# Fitting a nanobody to a Dietzia HNH endonuclease

This site on an HNH endonuclease family protein from Dietzia mixes tryptophans and small hydrophobic side chains with charged residues and exposed backbone. A binder must cover the oily surface without stranding polar groups away from water. All structures and outcomes here are computed, not measured.

Target: MDRSAAGCEVSTGILVDPYTGRLVDAGVTGVRGIHVDHIYPLAAAWDLGAWRWRPERRAAFANDVDRNLLAVIGSVNSAKGDATPEDWMPPDVARHCFYAARYLTAAIAYGLPVTNADHQVLAKAVSRCPVGD

Starting nanobody: QVQLQESGGGSVQAGGSLTLSCAASGYTFSLSHMGWFRQAPGKENEGVAAISRGGDITTYADSVKGRFTISRDNAKDTVYLRMNSLKPEDTAIYYCASIIIDSSGSDYSEYWGQGTQVTVSS

Numbering is sequential along each chain. Each mutant is compared with the parent sequence, the best design so far.

## Mutant 1

What does I101M + S106F do to the strength of the complex?

Prediction: It weakens it. In the parent's CDR3, Ile101 rests against target Leu42 and Ala43, and Ser106 hydrogen-bonds to the target's Val36 backbone. Phenylalanine lacks the necessary hydroxyl, but without a reliable pose, neither edit can be singled out.

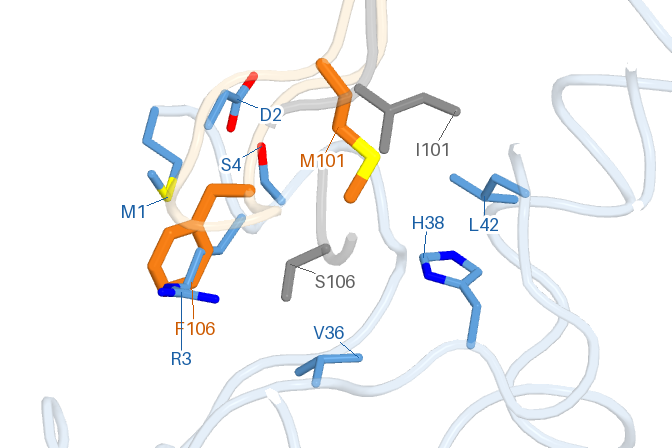
I101M + S106F overlaid on the parent's pose near target Val36, His38 and Leu42, with old side chains gray, new ones orange and target residues blue. Throughout, dashed lines are the polar contacts of just the one model drawn; a bond that most other predictions lack is treated as absent in the text.

## Mutant 2

Does H33R help or harm binding?

Prediction: Neither, really, so the parent stays. In CDR1, arginine replaces histidine's hydrogen bond to target Asp47 with a salt bridge. Binder Ile57 loses contact with that aspartate, perhaps offsetting the gain.

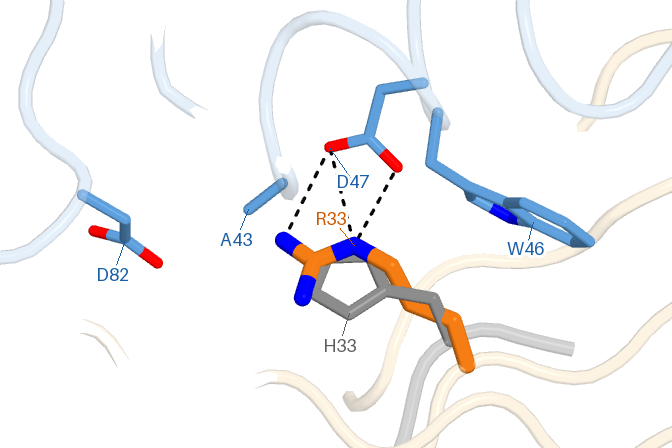
H33R near target Ala43, Trp46 and Asp47.

## Mutant 3

Does I57E + I99V hurt or help?

Prediction: It hurts greatly. No dependable pose emerges. Glutamate in CDR2 may repel target Asp47, which the isoleucine touched, while the shorter valine in CDR3 may cover less of target Trp46.

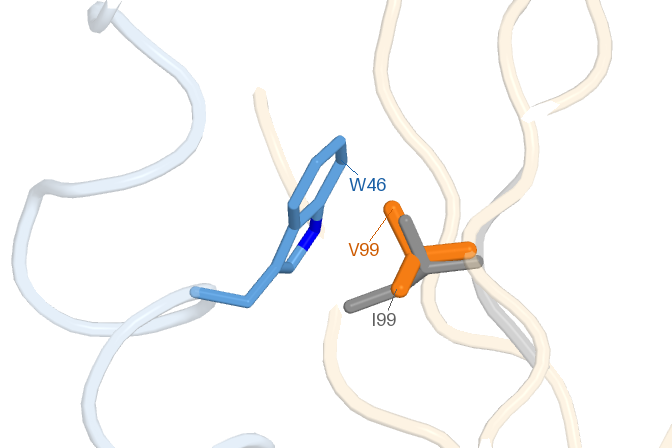
I99V beside target Trp46.

## Mutant 4

Would G35V + E110Q leave binding unaffected?

Prediction: No, binding would drop sharply. Neutral glutamine cannot keep binder Glu110's salt bridge to target Arg58, and valine adds bulk where binder Gly35 grazes target Trp46. Either could matter, and the pose is uncertain.

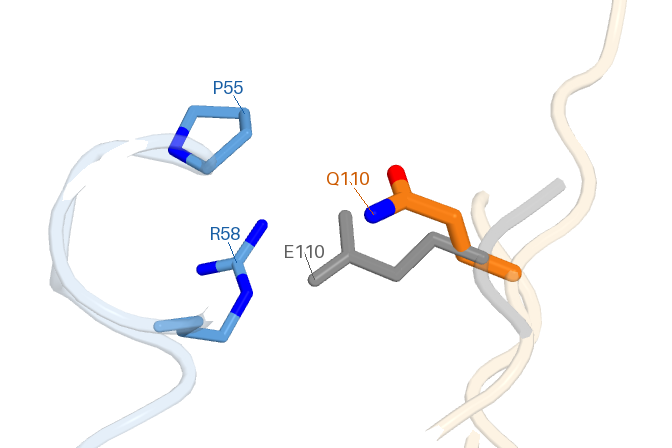
E110Q overlaid on the parent's pose near target Pro55 and Arg58.

## Mutant 5

If I99Y + D107S were made, would binding suffer?

Prediction: No, it would improve, and both edits carry forward. Binder Tyr99 keeps the contact with target Trp46, now through an aromatic side chain. Binder Ser107 brushes target Leu42, whereas aspartate had no steady partner. Better packing or removing a charge near a hydrophobic patch could explain the gain.

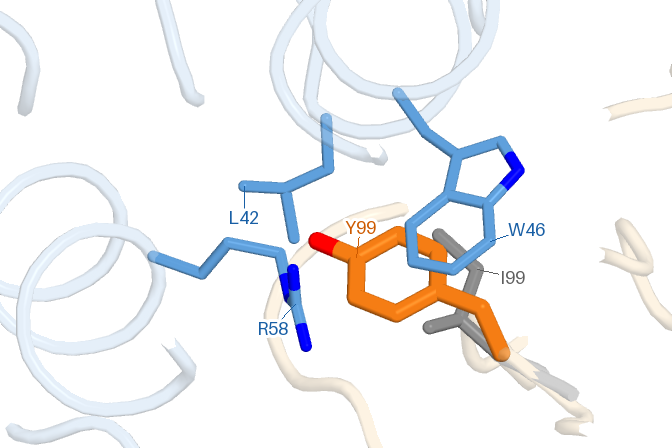
I99Y near target Leu42, Trp46 and Arg58.

## Mutant 6

Does binding rise after Y99I + G105D?

Prediction: No, it falls steeply. The mutant cannot be placed reliably. It gives up the tyrosine against target Trp46, and replacing flexible Gly105 may distort the binder's backbone hydrogen bond to target His38.

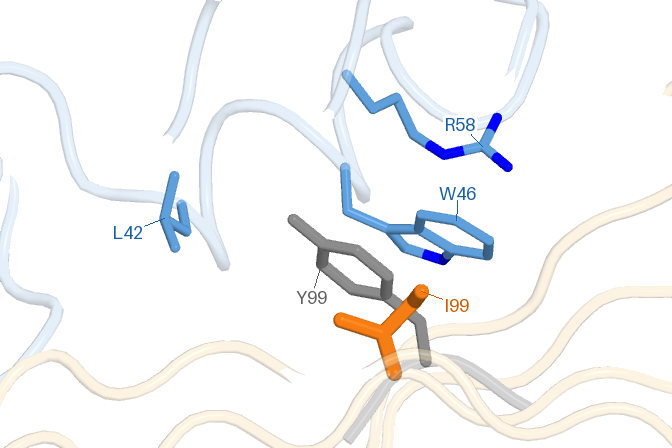
Y99I near target Leu42, Trp46 and Arg58.

## Mutant 7

What does H33L do to the strength of the complex?

Prediction: It strengthens it, and the edit is kept. Leucine gives up the hydrogen bond to target Asp47 but still lies against target Ala43 and Trp46, which may suit its nonpolar side chain. Binder Tyr99 also reaches target Arg58, though binder Thr59 loses its hydrogen bond to target Trp51.

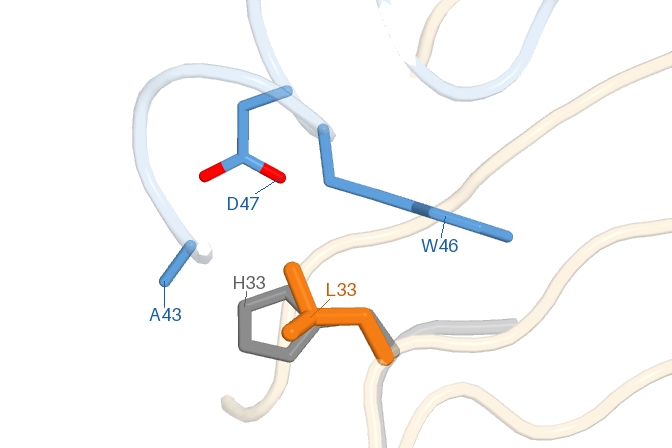
H33L near target Ala43, Trp46 and Asp47.

## Mutant 8

Does G35F help or harm binding?

Prediction: It harms it severely. Binder Gly35 only skims target Trp46, and there is probably no room for a ring, although no trustworthy pose confirms this.

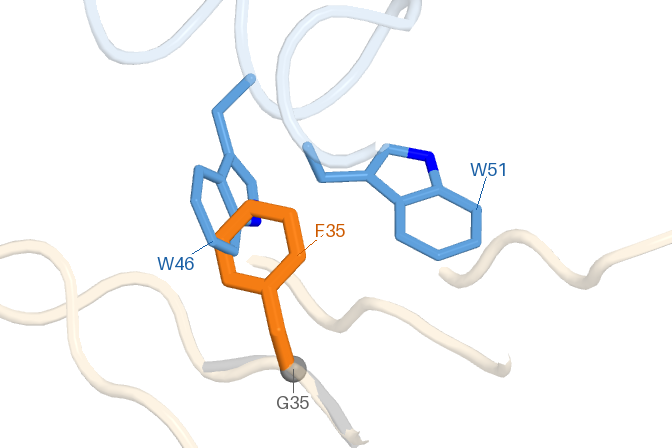
G35F overlaid on the parent's pose near target Trp46 and Trp51.

## Mutant 9

Does G105K + E110L hurt or help?

Prediction: It hurts badly. Leucine cannot form the salt bridge to target Arg58, and lysine may disturb the loop backbone that bonds to target His38. With the pose unresolved, both explanations are tentative.

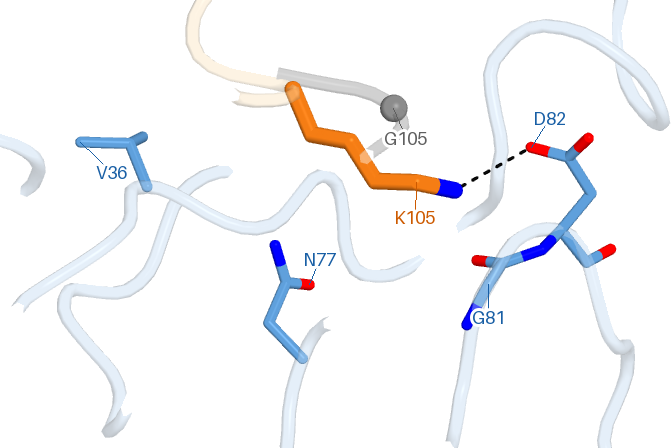
G105K near target Val36, Asn77 and Asp82.

## Mutant 10

Would G35L leave binding unaffected?

Prediction: No, binding would drop greatly. No convincing pose is found. Leucine fares like phenylalanine, suggesting that bulk itself is the problem near target Trp46.

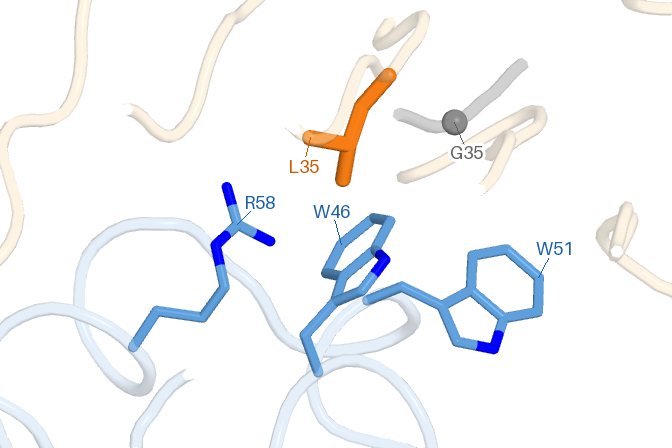
G35L near target Trp46, Trp51 and Arg58.

## Mutant 11

If L33R + S104N were made, would binding suffer?

Prediction: No, it would improve, and this becomes the parent sequence. Binder Arg33 retains the packing on target Ala43 and Trp46 and adds a salt bridge to Asp47, while binder Thr59 regains its hydrogen bond. Binder Asn104, like serine, touches target His35 and makes a backbone hydrogen bond to target Asn77. Arginine made little difference in mutant 2, so the gain may depend on Asn104 or the earlier edits.

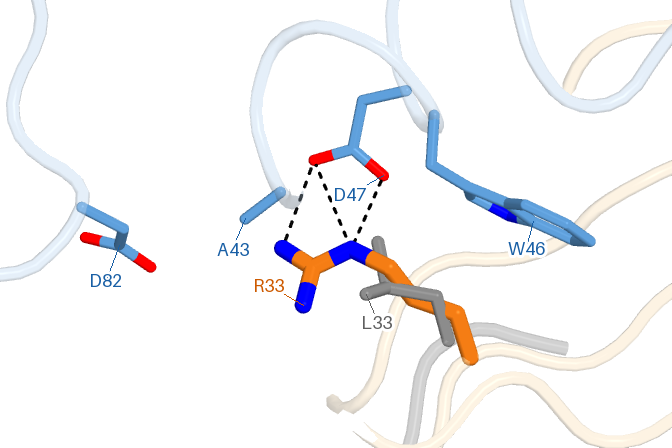
L33R near target Ala43, Trp46 and Asp47.

## Mutant 12

Does binding rise after Y99W?

Prediction: No, it falls. Tryptophan touches target Arg58 as well as Trp46, but binder Tyr108 loses its packing against target Ala59. The larger ring may nudge the loop aside.

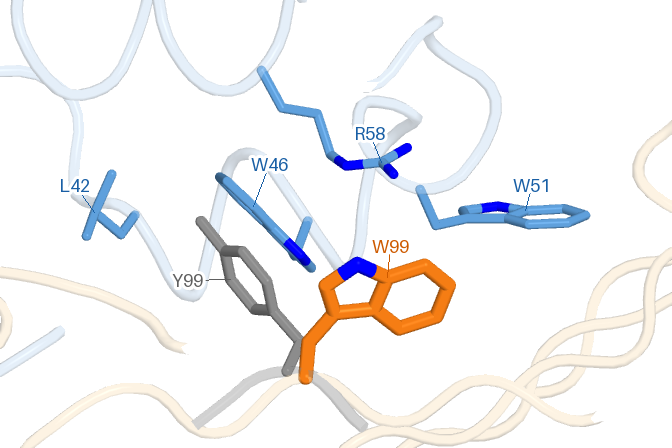
Y99W near target Leu42, Trp46, Trp51 and Arg58.

## Mutant 13

What does R33H + Y99F do to the strength of the complex?

Prediction: It weakens it greatly. The salt bridge to target Asp47 becomes a hydrogen bond. Phenylalanine still meets target Trp46, but binder Ser106 and Tyr108 lose packing against target Val36 and Ala59, respectively, suggesting a looser CDR3.

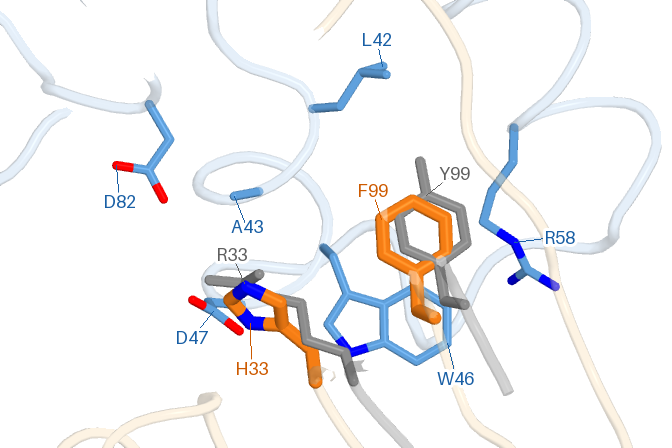
R33H + Y99F near target Ala43, Trp46, Asp47 and Arg58.

## Mutant 14

Does S52H + S106G help or harm binding?

Prediction: It harms it greatly. Binder position 52 only grazes target Asp47 with either side chain. Binder Gly106 loses serine's hydrogen bond and packing with target Val36, making that edit the likelier cause.

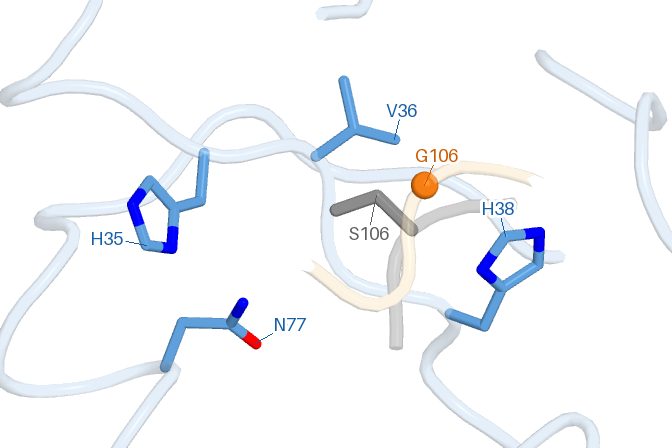
S106G near target His35, Val36 and His38.

## Mutant 15

Does R33W + T59I hurt or help?

Prediction: It hurts severely. Tryptophan cannot supply the salt bridge to target Asp47, and isoleucine lacks threonine's hydroxyl for bonding to target Trp51. These losses may explain why no clear pose appears.

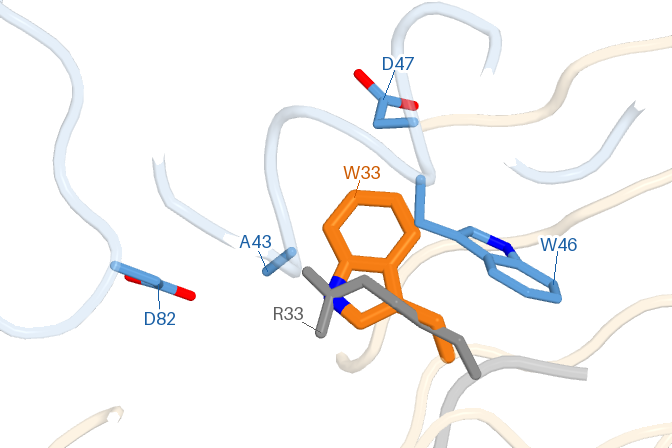
R33W near target Ala43, Trp46 and Asp47.

## Mutant 16

Would R33H leave binding unaffected?

Prediction: No, binding would drop. Histidine touches the same target residues but offers Asp47 only a hydrogen bond, so charge probably matters in this parent. Mutant 13 fell further, implying that Y99F carried its own cost there.

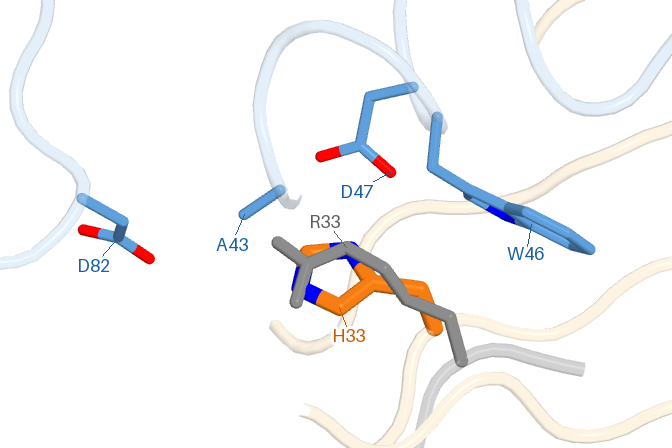
R33H near target Ala43, Trp46 and Asp47.

## Mutant 17

If Y99F + S107L were made, would binding suffer?

Prediction: Yes, greatly. Binder Phe99 touches target Trp46 and Arg58, while binder Leu107 merely brushes target Leu42. Binder Thr59 loses its hydrogen bond to target Trp51, and binder Ser106 its packing against target Val36. Tyrosine's hydroxyl may matter, though no direct contact explains why, and leucine could also contribute.

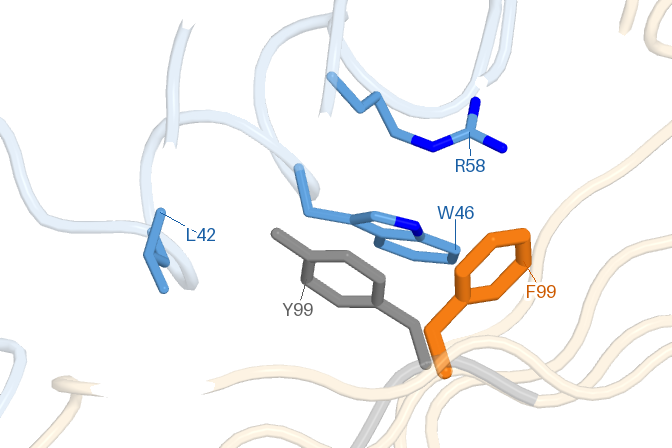
Y99F near target Leu42, Trp46 and Arg58.

## What this target wants

The best design is mutant 11, which differs from the start by H33R + I99Y + S104N + D107S and is predicted to bind far better.

Final nanobody: QVQLQESGGGSVQAGGSLTLSCAASGYTFSLSRMGWFRQAPGKENEGVAAISRGGDITTYADSVKGRFTISRDNAKDTVYLRMNSLKPEDTAIYYCASYIIDSNGSSYSEYWGQGTQVTVSS

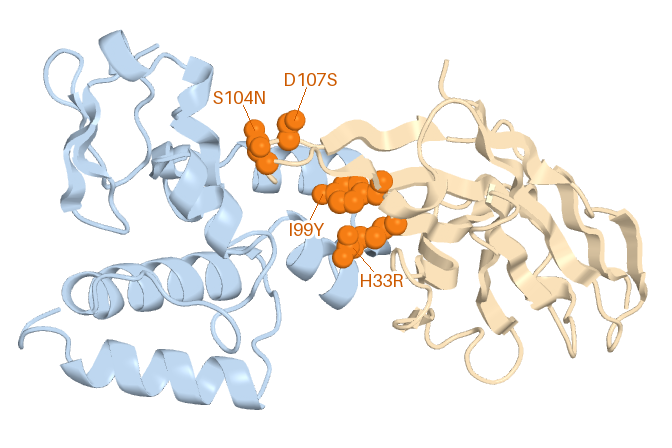
The final complex, with the target pale blue, the binder pale orange and side chains changed from the start as orange spheres.

The predictions favor hydrophobic packing bordered by matched charges. Binder Tyr99 covers target Trp46, and binder Arg33 lies across target Ala43 and Trp46 while pairing with Asp47. Binder Ile101 and Tyr108 cover target Leu42, and binder Phe37, Ala50 and Thr59 meet target Trp51. Binder Glu44 and Glu110 pair with target Arg54 and Arg58, respectively. The binder's Asn104, Gly105 and Ser106 add hydrogen bonds involving backbone atoms.

In the binder, the predictions disfavor bulk at position 35, tryptophan or probably phenylalanine at 99, and histidine at 33 once the other edits are in place. They also favor keeping the hydroxyls of Thr59 and Ser106, the flexibility of Gly105 and the charge of Glu110, although these residues were changed only in paired edits.